A phenylalanine, set on a helix among isoleucines and near a hydrophobic strand, marks this site on 7-alpha-hydroxysteroid dehydrogenase from Escherichia coli. The design facing it is a 65-residue minibinder. All structures and binding outcomes here are computed, and none comes from an experiment.

Target sequence: MFNSDNLRLDGKCAIITGAGAGIGKEIAITFATAGASVVVSDINADAANHVVDEIQQLGGQAFACRCDITSEQELSALADFAVSKLGKVDILVNNAGGGGPKPFDMPMARFSPCL

Starting binder: MKLKLEVRLFDEDGPEPDQTHYVDVYLAPDVEEPVAEDGEGWLRRRVPFEGKRKRMPVRFVPDNN

Here is the predicted structure of the unmutated complex.
Amino acid sequence: MFNSDNLRLDGKCAIITGAGAGIGKEIAITFATAGASVVVSDINADAANHVVDEIQQLGGQAFACRCDITSEQELSALADFAVSKLGKVDILVNNAGGGGPKPFDMPMARFSPCL
Amino acid sequence: MKLKLEVRLFDEDGPEPDQTHYVDVYLAPDVEEPVAEDGEGWLRRRVPFEGKRKRMPVRFVPDNN
């Protein structure tokens, strides 16, 4: 994967929420082309899958996970999915707009290496 | 640790951004800050966004809460 930018994310594992379209999609692609492994999370599963396909066509590593960020149960499942697929989570990009503090309050302890 | 991700969108040859977005970012407790202070971060060129080609600089910035 060729990138003329100064900064690499090699060995980093990230979750991006709201990553099925728009700014979230472009962040996910940017991170993947910088060397990160990414979980593309969106409430629209088809949109997330299409972004993963695009990342994979660019030679990146990505996995899709549907998640409604207003559901604590689905947020917990997203964290478990990410650890299962990536081995760890280093970065959470909280792009999905819920308008509340819940995405800000999700404890990063679920992403720490309990592996 | 909480930061922001700054995403700016420029028309391909434009001198000024037409959009700037800030997105919350959290780092795991055992992860050192991934952004070095050696540049402006990542620049993607010819990004297909809203039916146009954009330049999209992306960087981590402090959360000044």

Substitutions are always in the binder. Each mutant is built from and compared with the reference, the best design so far.

## Mutant 1

Problem: What does lengthening an acidic loop residue with D30E do?

Solution: Computed binding goes up, and this mutant becomes the reference. Binder Asp30 has no steady contact, while the longer Glu30 just reaches target Cys114 and Leu115. Such faint contact hardly explains the gain.

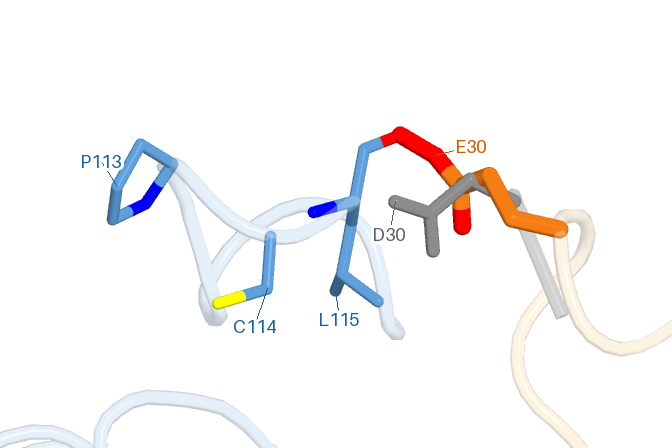
D30E, with the old side chain gray, the new one orange, and target Pro113, Cys114 and Leu115 blue. Throughout, dashed lines are the polar contacts of just the one model drawn; the text counts only contacts that most of the models share.

## Mutant 2

Problem: How does H21T, on the second strand, fare?

Solution: It scores below the reference. Binder His21 rests against target Ile23, whereas the shorter threonine finds no lasting partner. New contacts elsewhere do not compensate.

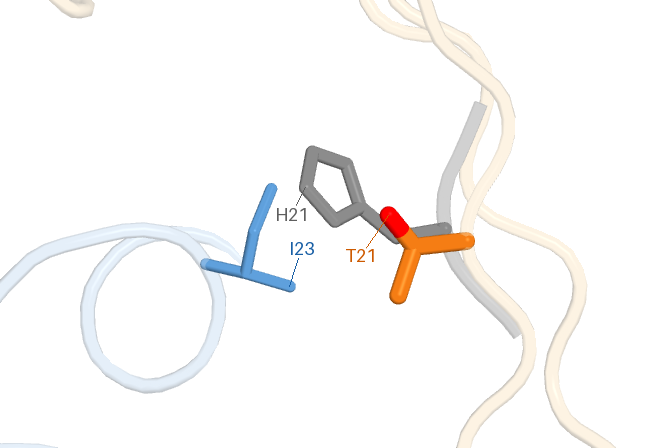
H21T beside target Ile23.

## Mutant 3

Problem: What follows from combining H21S, A28W, G41Y and R44Y?

Solution: Computed binding falls sharply. The binder's bulky Trp28 adds contacts, including target Met108 and Phe111, and its Tyr41 meets target Leu7. However, its Ser21 leaves target Ile23, and its Tyr44 gives up a salt bridge to target Glu26, which binder Arg45 takes over. No single substitution can be blamed.

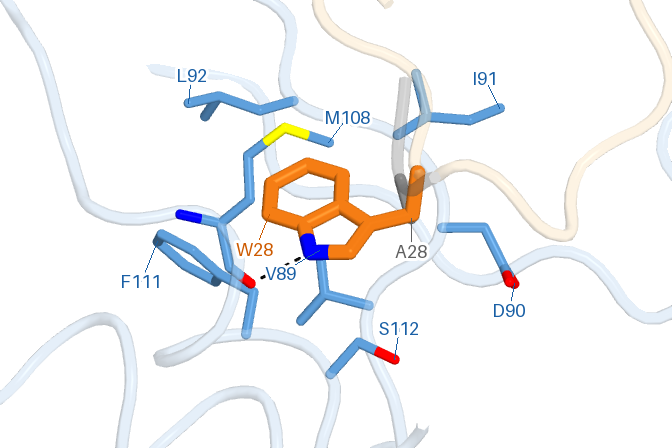
A28W among target Val89, Asp90, Leu92, Met108, Phe111 and Ser112.

## Mutant 4

Problem: What if Y26V and W42S replace two aromatic residues?

Solution: The predicted effect is strongly negative. Binder Val26 keeps the backbone hydrogen bond to target Leu92 but trades packing against Leu92 and Asn94 for Met108. Binder Trp42 covers a largely hydrophobic target patch of Leu7, Leu9, Thr30, Phe31 and Ala34, which the small, polar serine abandons. Either loss may matter.

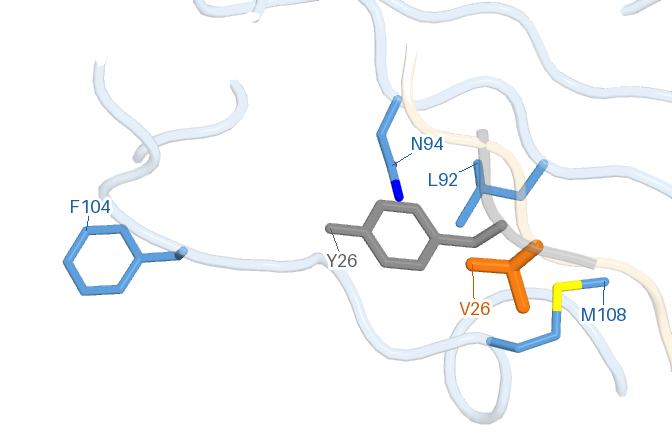
Y26V with target Leu92, Asn94, Phe104 and Met108.

## Mutant 5

Problem: How do the strand substitutions L27S and V47I compare with the reference?

Solution: Together they score far below it. Binder Ile47 lies against target Glu26 as valine does, but binder Ser27 only grazes target Ile91. Losing leucine's hydrophobic contact there is a plausible cause, though it is not tested alone.

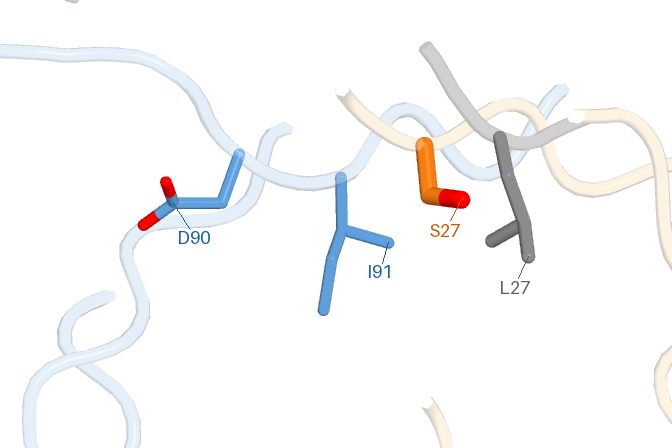
L27S near target Asp90 and Ile91.

## Mutant 6

Problem: What does shortening a loop side chain with E40D do?

Solution: This mutant is expected to be a much weaker binder. Its Asp40 loses glutamate's contact with target Asn6, and its Trp42 loses a hydrogen bond to target Leu7 and packing against Leu9 and Thr30. The small change appears to unsettle the surrounding loop.

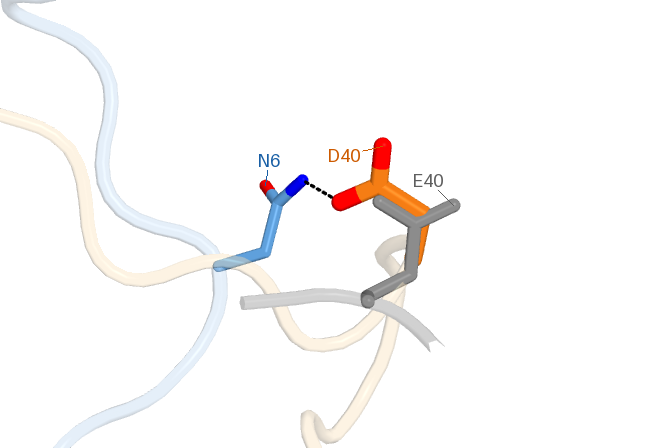
E40D beside target Asn6.

## Mutant 7

Problem: How does the aliphatic substitution H21L fare?

Solution: Computed binding goes down. Binder Leu21 still meets target Ile23, so that contact alone seems insufficient to replace histidine. Farther away, the salt bridge to target Glu26 passes from binder Arg44 to Arg45.

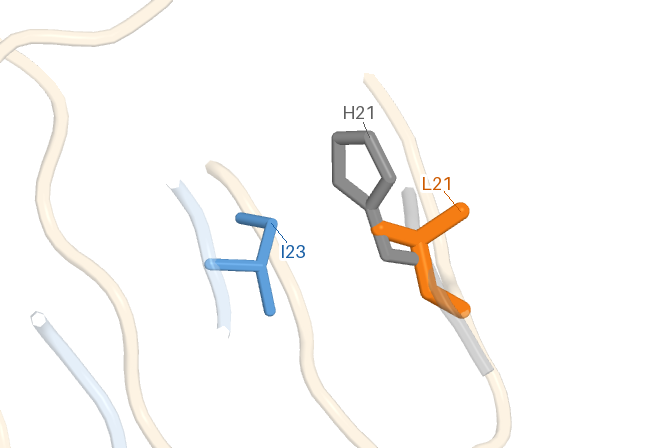
H21L beside target Ile23.

## Mutant 8

Problem: What is the joint effect of D24Y, V25M, V31K and L43I?

Solution: The mutant scores far below the reference, and its pose shifts. Binder positions 24 and 25 keep their contacts, but Lys31 loses valine's contact with target Asp90 despite its complementary charge. Binder Ile43 enters the hydrophobic patch as Trp42 withdraws from target Leu7 and Leu9. These effects cannot be separated.

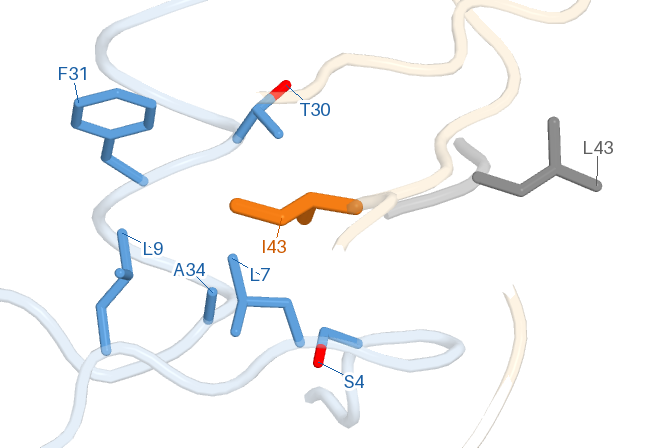
L43I, with the old binder overlaid on the new pose, among target Leu7, Leu9, Thr30, Phe31 and Ala34.

## Mutant 9

Problem: What happens when H21R puts a positive charge on the second strand?

Solution: The predicted effect is large and negative. Binder Arg21 only brushes target Ile23, and binder Trp42 loses its hold on target Leu7 and Leu9. A long, charged side chain probably suits the nonpolar isoleucine less well than histidine's compact ring.

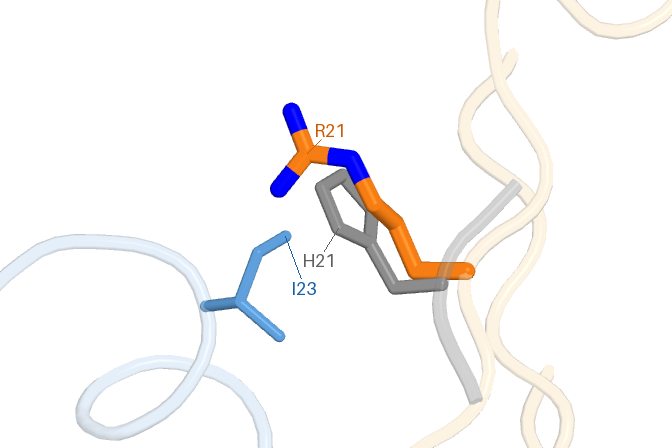
H21R beside target Ile23.

## Mutant 10

Problem: How does V23N, a polar substitution on the same strand, perform?

Solution: Computed binding drops steeply. Binder Val23 sits against target Ile27 and Asn95, while asparagine instead forms hydrogen bonds to Asn95 and the Asn94 backbone. These likely fail to repay the lost packing and the cost of stripping water from an amide.

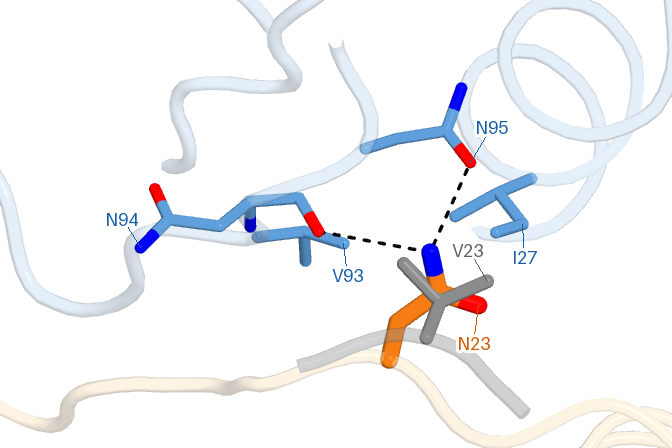
V23N with target Ile27, Val93, Asn94 and Asn95.

## Mutant 11

Problem: What comes of removing a loop charge with E37L?

Solution: A weaker binder is expected. Neither side chain holds a contact with the target, so there is no direct explanation. Nearby, binder Leu43 replaces Trp42 against target Leu7, suggesting an indirect effect on the loop.

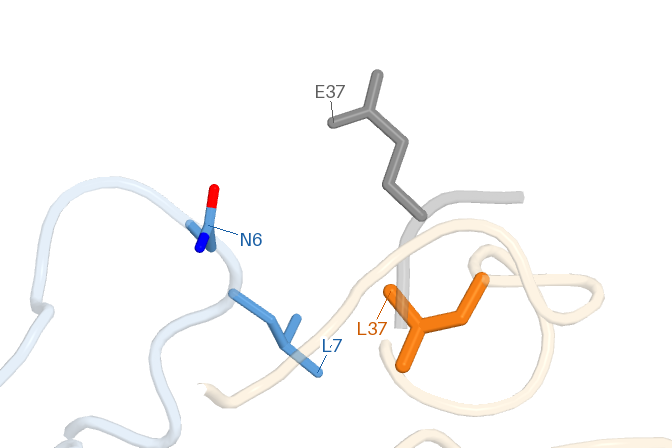
E37L with target Asn6 and Leu7.

## Mutant 12

Problem: How do L9I, G39P, G41A and L43M act together?

Solution: Their predicted effect is negative. Binder Ile9 settles against target Ile23, but binder Ala41 loses glycine's backbone hydrogen bond to target Ser4. The binder's Pro39 and Met43 make no steady contact. Replacing two flexible glycines may restrict the loop, although neither is isolated here.

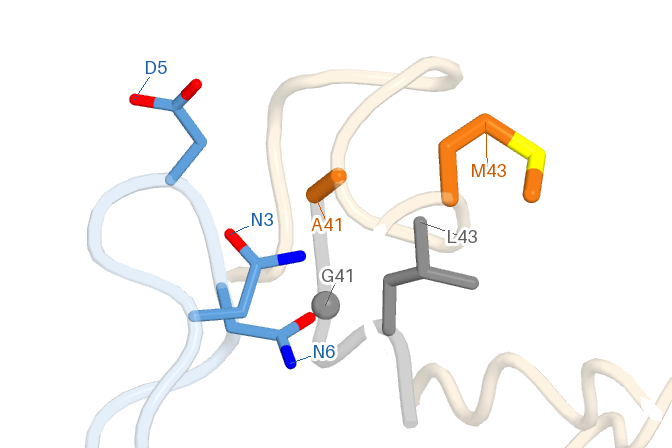
L43M and G41A, with the old binder overlaid on the new pose, near target Asn3, Asp5 and Asn6.

## Mutant 13

Problem: What about L43M paired with P48N, both on the third strand?

Solution: The pair scores above the reference and is carried forward. Where binder Leu43 only skims target Phe2 and Ser4, Met43 covers the target's Leu7, Leu9, Thr30, Phe31 and Ala34. Binder Trp42 now pairs its backbone with target Leu7, and binder position 48 stays marginal to target Glu26. Flexible, nonpolar methionine plausibly moulds to the patch, but the credit belongs to the pair.

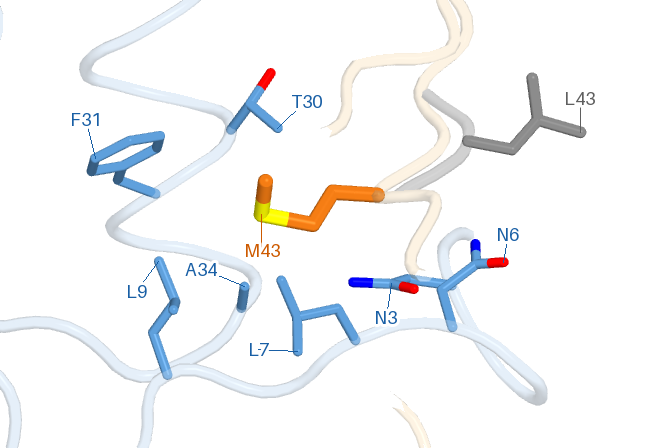
L43M, with the old binder overlaid on the new pose, among target Leu7, Leu9, Thr30, Phe31 and Ala34.

## Mutant 14

Problem: What does E40D do in this new reference?

Solution: Computed binding is essentially unchanged, and the reference stays. Neither Glu40 nor Asp40 of the binder steadily engages the target. Unlike in mutant 6, there is no contact with target Asn6 to lose, which may explain the tolerance.

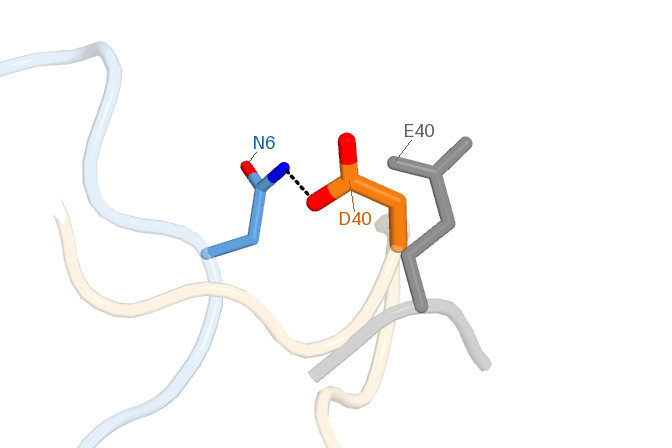
E40D with target Asn6.

## Mutant 15

Problem: How do the larger side chains of A28M and V47F fare?

Solution: The mutant scores far below the reference. Binder Met28 keeps its hold on target Asp90 and adds Phe111, while binder Phe47 stays against target Glu26. However, binder Met43 loses target Thr30, and binder Arg45 loses hydrogen bonds to target Glu26 and Thr30. The added bulk may disturb the fit along this helix.

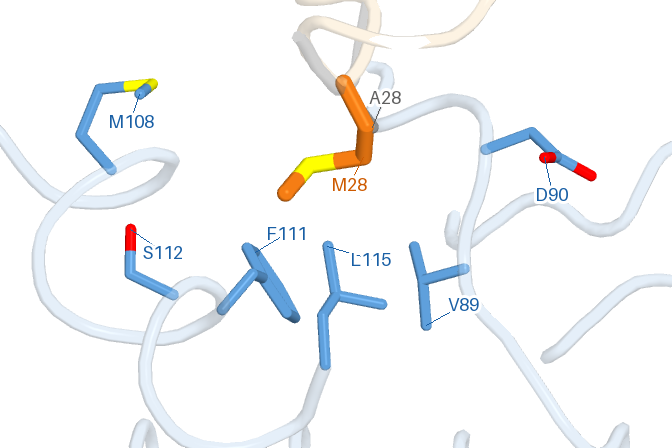
A28M among target Val89, Asp90, Met108, Phe111, Ser112 and Leu115.

## Mutant 16

Problem: What results from H21F, L27A, V31S and R45M?

Solution: A much weaker binder is predicted. Binder Phe21 retains target Ile23, and binder Ser31 hydrogen-bonds to target Asp90, but the binder's small Ala27 loses target Ile91. Binder Met45 touches target Thr30 and Thr33 but cannot reproduce arginine's salt bridge to Glu26. Both losses are plausible contributors.

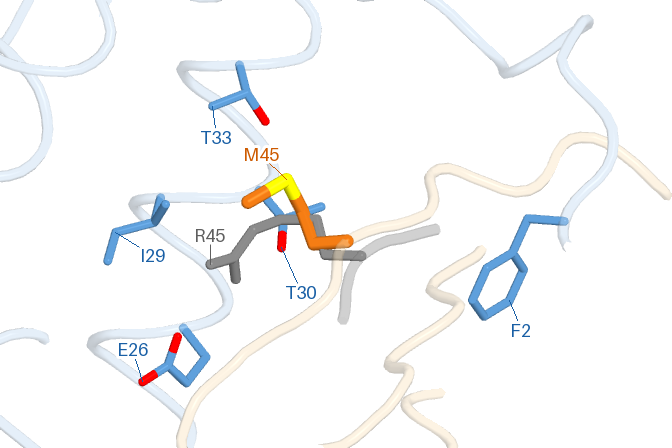
R45M with target Glu26, Ile29, Thr30 and Thr33.

## Mutant 17

Problem: What does G41A do on its own?

Solution: Computed binding goes down. Glycine and alanine both just brush target Leu7, so local contacts offer no explanation. Elsewhere, binder Leu5 loses target Val93 and binder Val23 loses target Ile27, perhaps because a stiffer loop alters how the binder sits.

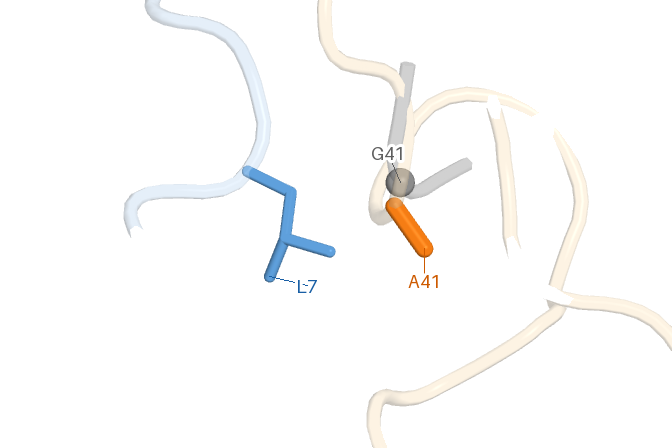
G41A beside target Leu7.

## Mutant 18

Problem: How does the combination K4L, E32P, E40D and V58A compare?

Solution: The predicted effect is positive, and all four substitutions are kept. Binder Asp40 now hydrogen-bonds to target Asn6, while binder Ala58 gives up valine's contact with target Thr30. Binder positions 4 and 32 have no steady contact before or after. Since E40D alone is neutral in this reference, the gain seems to need at least one companion substitution.

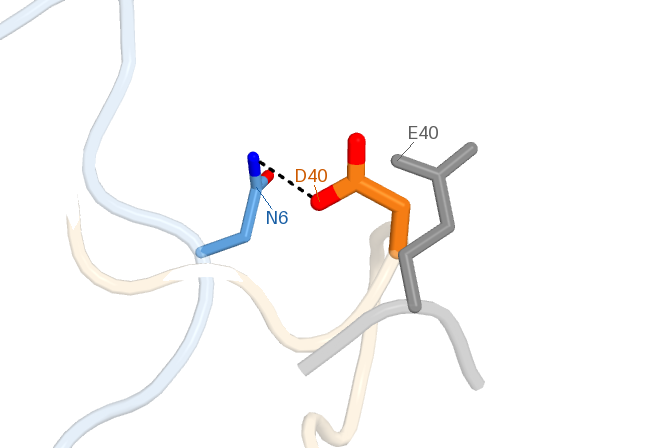
E40D next to target Asn6.

## What the target wants

Mutant 18 is the best design overall, carrying K4L, D30E, E32P, E40D, L43M, P48N and V58A. It scores far above the start, and its interface is predicted with confidence.

Final binder: MKLLLEVRLFDEDGPEPDQTHYVDVYLAPEVPEPVAEDGDGWMRRRVNFEGKRKRMPARFVPDNN

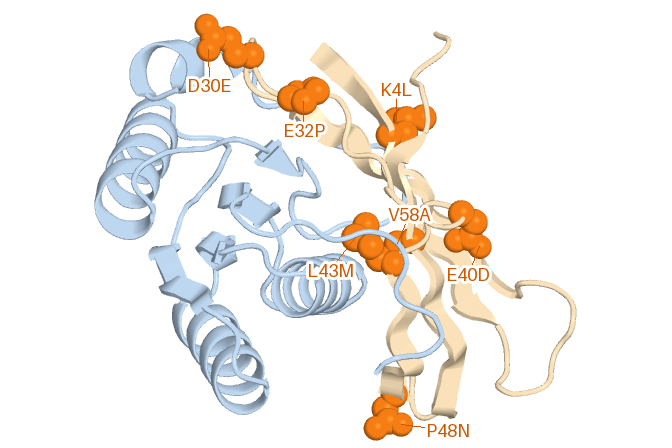
The final complex, with the target pale blue, the binder pale orange and side chains that differ from the start as orange spheres.

The predictions favor a binder whose backbone at positions 24, 26 and 28 pairs with target Asn94, Leu92 and Asp90. Nonpolar side chains flank this pairing: binder Val23 meets target Ile27, binder Leu27 meets target Ile91, and binder Leu5 and Phe60 meet target Phe31. At binder position 21, histidine is preferred to threonine, leucine or arginine.

They also favor hydrophobic cover for the target patch around Leu7 and Phe31, finally supplied by binder Met43, and an arginine that bridges to target Glu26. The models argue against making binder position 23 polar or replacing its Gly41. Less certainly, since those substitutions come in groups, they argue against shrinking binder Tyr26 or Leu27 and enlarging Ala28 or Val47.